Scientist: Burying an oily patch without stranding the charges around it is the chemical problem on bacterial urease subunit gamma, whose helices carry nonpolar side chains beside lysine and arginine.

The target sequence is MQLSPQEKDKLLIFTAALVAERRKARGVKLNYPEAVAYLSAAILEGARDGRTVADLMSYGTTLLTKDDVMEGVAEMVDEVQVEATFPDGTKLVTVHNPIQ

The starting minibinder, 68 residues long, is SYEAVMGLPVVEQVALTFLREAEDGSPSFLDEPDQREAIAIEARREGMSPEELRRELAEVVEEIARRQ

Colleague: All structures and binding effects here are computed, and none has been measured experimentally.

Scientist: The starting binder has no reliable placement on the target, so its Ile39 and Glu59 have no assignable partners. Does p.Ile39Phe + p.Glu59Asp strengthen, weaken or preserve binding?

Colleague: Weakens, by this estimate. The placement stays uncertain, so contacts cannot say why. The start remains the incumbent, the best design so far, which receives each edit until another design beats it.

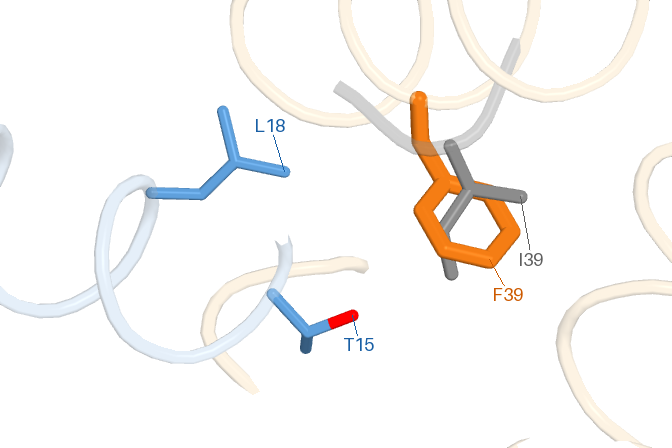
The p.Ile39Phe site in overlay, with the old side chain gray, the new one orange, and target Thr15 and Leu18 blue. These views use one predicted model apiece and draw its polar contacts as dashes; the discussion ignores those that don't recur across predictions.

Scientist: Binder Val14, in helix 2, also lacks defined partners. What does p.Val14Trp do to affinity?

Colleague: Reduces it, in the prediction. Again no dependable binding arrangement emerges to explain the result.

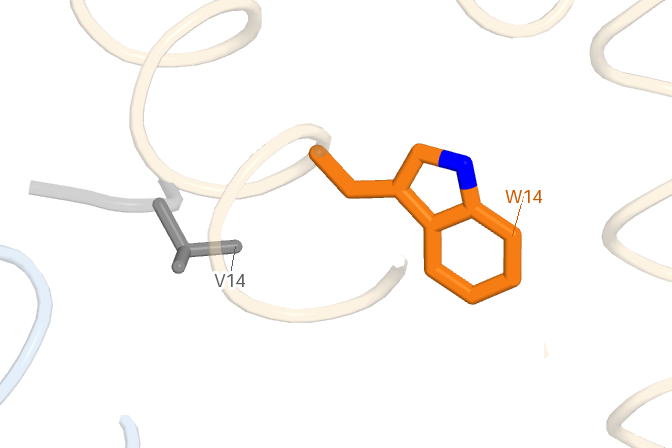
An overlay of p.Val14Trp, with no target residue near enough to draw.

Scientist: Binder Glu56, in helix 5, is equally unplaced. How's binding affected by p.Glu56Ile?

Colleague: Negatively, as modelled. The edit removes a charge, but where the isoleucine meets the target is unresolved.

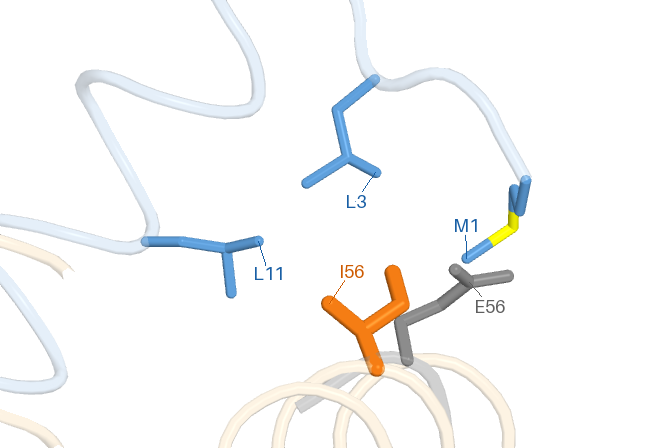
An overlay of p.Glu56Ile with target Met1, Leu3 and Leu11.

Scientist: Binder Ala38, in helix 4, has no established contacts either. What happens with p.Ala38Leu?

Colleague: Predicted binding deteriorates. Leucine may be too bulky, though without a trustworthy placement that is a guess.

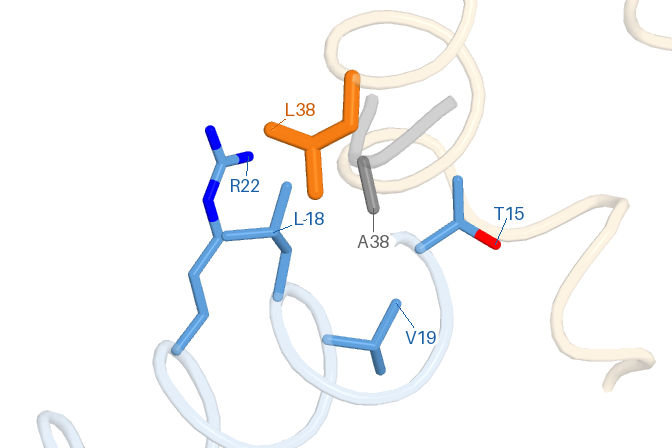
The p.Ala38Leu site with target Thr15, Leu18, Val19 and Arg22.

Scientist: The partners of binder Gln13, in helix 2, are likewise unknown. Does p.Gln13Ala damage the interface?

Colleague: No, binding is expected to hold. Alanine grazes target Tyr32 and Pro33, but brings no clear advantage, so the incumbent stays.

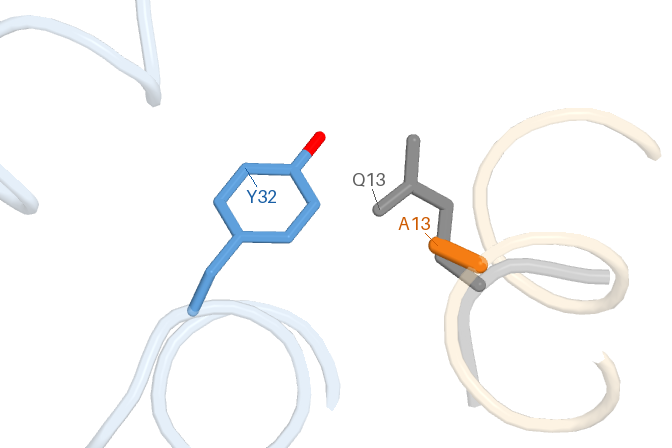
The p.Gln13Ala site with target Tyr32.

Scientist: Binder Glu42, in helix 4, has no settled contacts. What is your best estimate for p.Glu42Gln?

Colleague: It strengthens binding greatly, by this estimate, and this design becomes the incumbent. Glutamine lightly brushes target Leu11, Phe14, Thr15 and Leu18. It has nearly glutamate's shape without the charge, so the gain plausibly comes from avoiding the cost of stripping water from a carboxylate beside a mostly nonpolar patch.

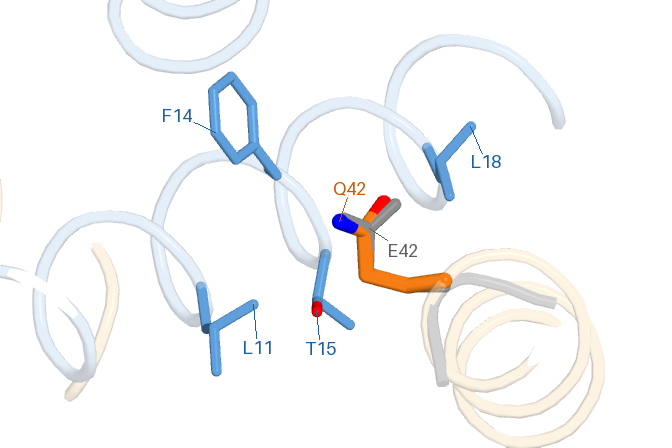
The p.Glu42Gln site with target Leu11, Phe14, Thr15 and Leu18.

Scientist: Binder Glu32 sits in a loop and makes no lasting target contact. What does p.Glu32Ala do to affinity?

Colleague: Reduces it, as computed. Alanine makes no lasting contact either. Binder Gln13 gains a hydrogen bond to target Tyr32, while binder Thr17 and Gln35 settle against target Pro33 and Val19, respectively. Those gains do not explain the decline.

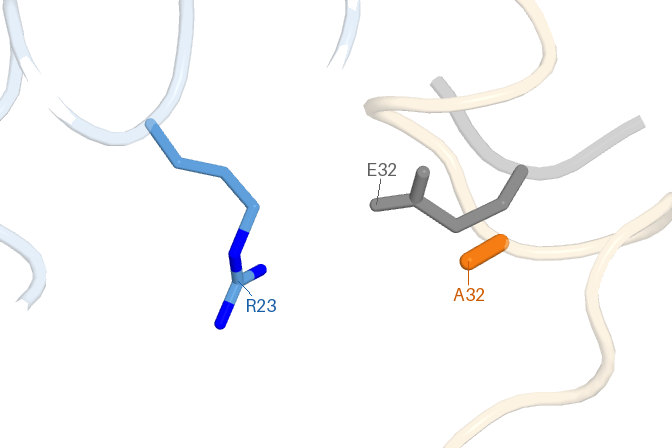
The p.Glu32Ala site with target Arg23.

Scientist: In the incumbent, Val14 rests against target Leu12 and Ile13. How's binding affected by p.Val14Glu?

Colleague: Very negatively, in the prediction, and the binder loses its reliable placement. Forcing a charge against those hydrocarbon side chains is probably costly.

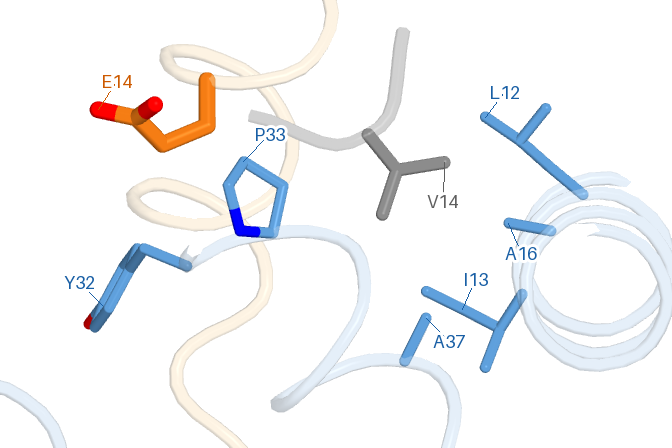
The p.Val14Glu variant laid onto the earlier pose, with target Leu12, Ile13, Ala16, Tyr32, Pro33 and Ala37.

Scientist: Binder Thr17, in helix 2, only skims target Pro33. What happens when the binder carries p.Thr17Gly?

Colleague: Predicted binding improves, making this the incumbent. Glycine still just skims that proline, but binder Tyr2 now lies against target Tyr32, Pro33 and Met76. Removing the side chain may let the neighboring binder surface seat more closely.

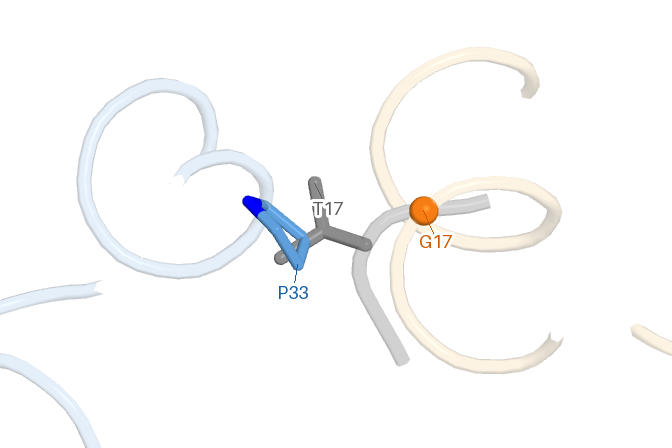
An overlay of p.Thr17Gly with target Pro33.

Scientist: Binder Met6, in helix 1, leans on target Met76. Would p.Met6Pro damage the interface?

Colleague: Yes, modelled binding suffers. Proline keeps no steady contact, binder Tyr2 loses target Tyr32 and Met76, and binder Val14 loses target Ile13. Proline lacks the backbone hydrogen-bond donor a helix uses, so it may distort this segment.

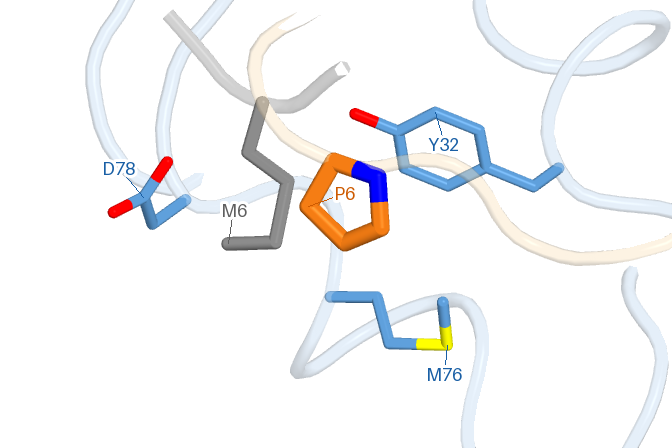
The p.Met6Pro site with target Tyr32, Met76 and Asp78.

Scientist: Binder Gln35, in helix 4, touches target Val19, and binder Glu56 forms a salt bridge with target Lys8. Does p.Gln35Trp + p.Glu56Ile strengthen, weaken or preserve binding?

Colleague: Strengthens it greatly, by this estimate, and both edits enter the incumbent. Tryptophan spreads over target Leu12, Thr15, Ala16 and Val19, while isoleucine meets target Lys8 and Leu11. Binder Ile41 gains packing against target Arg22 as binder Glu37 loses it. Broader nonpolar burial probably helps, but neither edit can take sole credit: the isoleucine alone fared worse on a different background, and the tryptophan is not isolated.

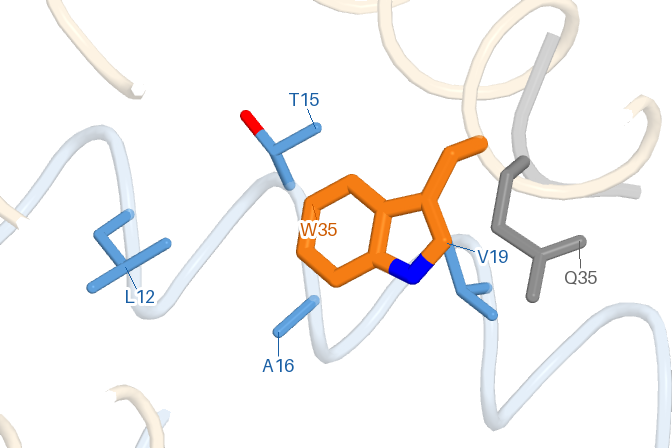
The p.Gln35Trp site with target Leu12, Thr15, Ala16 and Val19.

Scientist: Binder Tyr2, in helix 1, covers target Tyr32, Pro33 and Met76, and binder Ile41, in helix 4, contacts target Leu18 and Arg22. What does p.Tyr2Arg + p.Ile41Glu do to affinity?

Colleague: Leaves it about level, as predicted here, so the incumbent stands. The arginine retains only target Met76 and the glutamate only target Leu18, suggesting the lost contacts are dispensable or compensated.

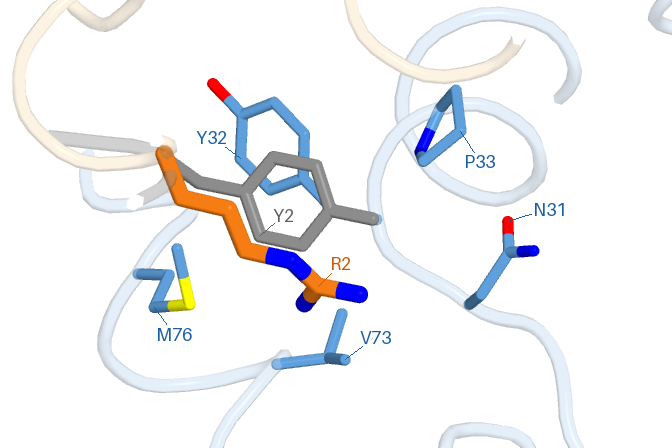
The p.Tyr2Arg site with target Asn31, Tyr32, Pro33, Val73 and Met76.

Scientist: Binder Val61, in helix 5, sits against target Leu12. How's binding affected by p.Val61Leu?

Colleague: It isn't, really, in the model, and the edit is not kept. Leucine still meets target Leu12, while binder Trp35 loses that contact, so the extra bulk may merely redistribute packing.

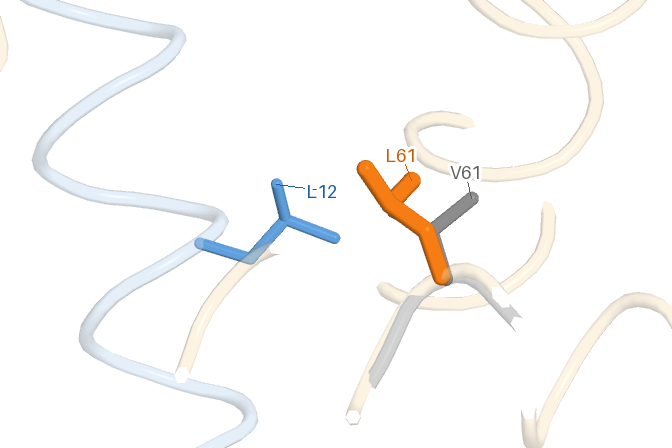
The p.Val61Leu site with target Leu12.

Scientist: Binder Ala38 now nestles against target Leu18 and Val19. What happens with p.Ala38Lys?

Colleague: Predicted binding deteriorates sharply. Lysine finds no stable partner, and binder Tyr2, Val5 and Val10 lose target Pro33, Tyr32 and Val36, respectively. Since leucine also fared worse here, limited room is a plausible cause, with charge perhaps adding to the penalty.

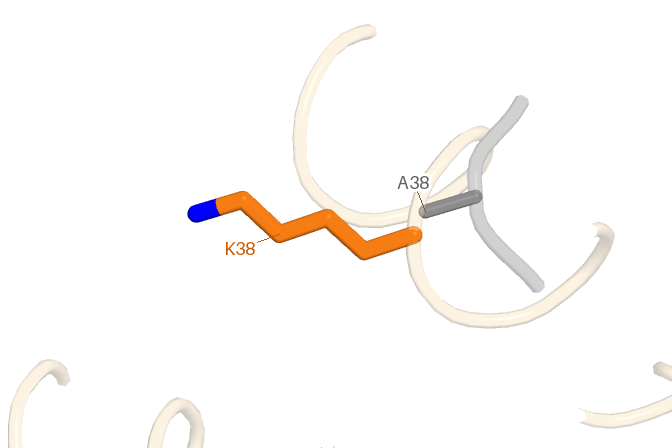
An overlay of p.Ala38Lys, with no target residue close enough to show.

Scientist: In binder helix 4, Glu37 forms a salt bridge with target Arg22, and Arg45 lies along target Leu18. Does p.Glu37Gln + p.Arg45Met damage the interface?

Colleague: No, binding is expected to hold, and the incumbent is unchanged. The glutamine hydrogen-bonds to target Arg22, perhaps standing in for the salt bridge. Methionine makes no persistent contact, and binder Gln42 shifts from target Leu18 to Thr15.

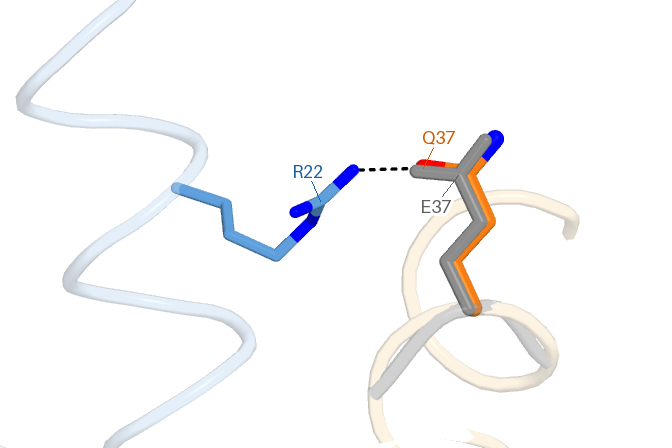
The p.Glu37Gln site with target Arg22.

Scientist: Binder Met6 now just grazes target Tyr32 and Met76, while binder Val14 fits against target Ile13, Val36 and Ala37. What is your estimate for p.Met6His + p.Val14Leu?

Colleague: It preserves binding, by this estimate, and neither edit is kept. Histidine hydrogen-bonds to target Asp78, and leucine keeps valine's partners while adding target Pro33. Binder Val10 trades target Val36 and Val82 for target Ile13, which binder Val11 loses. The gains and losses may cancel.

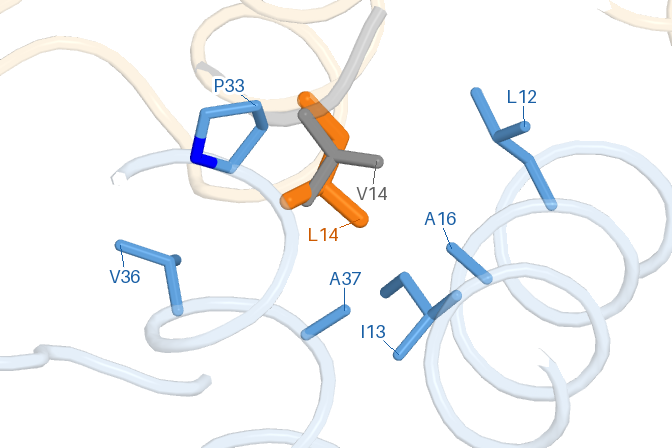
The p.Val14Leu site with target Leu12, Ile13, Ala16, Pro33, Val36 and Ala37.

Scientist: Binder Tyr2 still covers target Tyr32, Pro33 and Met76. What does p.Tyr2Arg alone do to affinity?

Colleague: Leaves it essentially alone, as computed, so the incumbent stays. Arginine touches only target Met76, suggesting the aromatic ring is optional. The similar result for the earlier pair implies that p.Ile41Glu costs little, at least alongside this arginine.

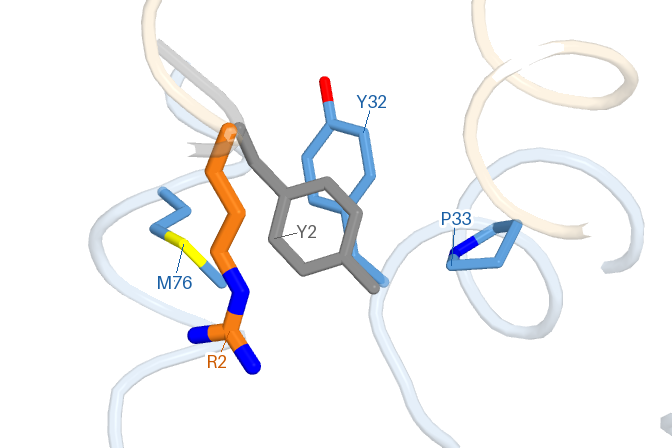
The p.Tyr2Arg site with target Tyr32, Pro33 and Met76.

Scientist: Which design is best overall?

Colleague: The one carrying p.Thr17Gly + p.Gln35Trp + p.Glu42Gln + p.Glu56Ile. Its interface is confidently modelled, and its predicted binding is far better than the start's.

Its sequence is SYEAVMGLPVVEQVALGFLREAEDGSPSFLDEPDWREAIAIQARREGMSPEELRRILAEVVEEIARRQ

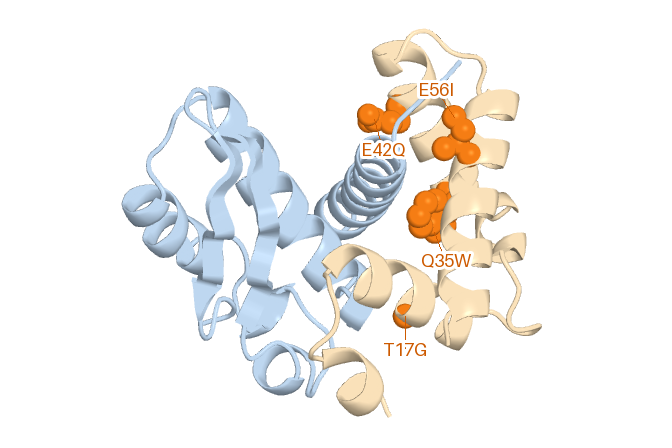
The whole final complex, with the target pale blue, the binder pale orange, and side chains that differ from the start as orange spheres.

Scientist: So what does this target want from a binder?

Colleague: The predictions favor a largely nonpolar face built from binder helices 2, 4 and 5. On the binder, that means a medium aliphatic residue at 14, small alanine at 38, neutral glutamine at 42, glycine over threonine at 17, and Trp35 together with Ile56. Binder Phe18, Leu53, Leu57 and Val60 extend the packing, though no edit probes them. Around it, binder Asp34 pairs with target Arg23 and Arg26, binder Glu37 with target Arg22, and binder Glu59 with target Lys8.

Binder positions 2, 37, 41, 45 and 61 appear tolerant of the substitutions tried. The predictions disfavor glutamate at binder positions 14 and 42, lysine at 38, proline at 6 and, for unclear reasons, alanine at 32. Tryptophan at 14 and leucine at 38 also fare worse, though only the uncertainly placed starting design supplies that evidence.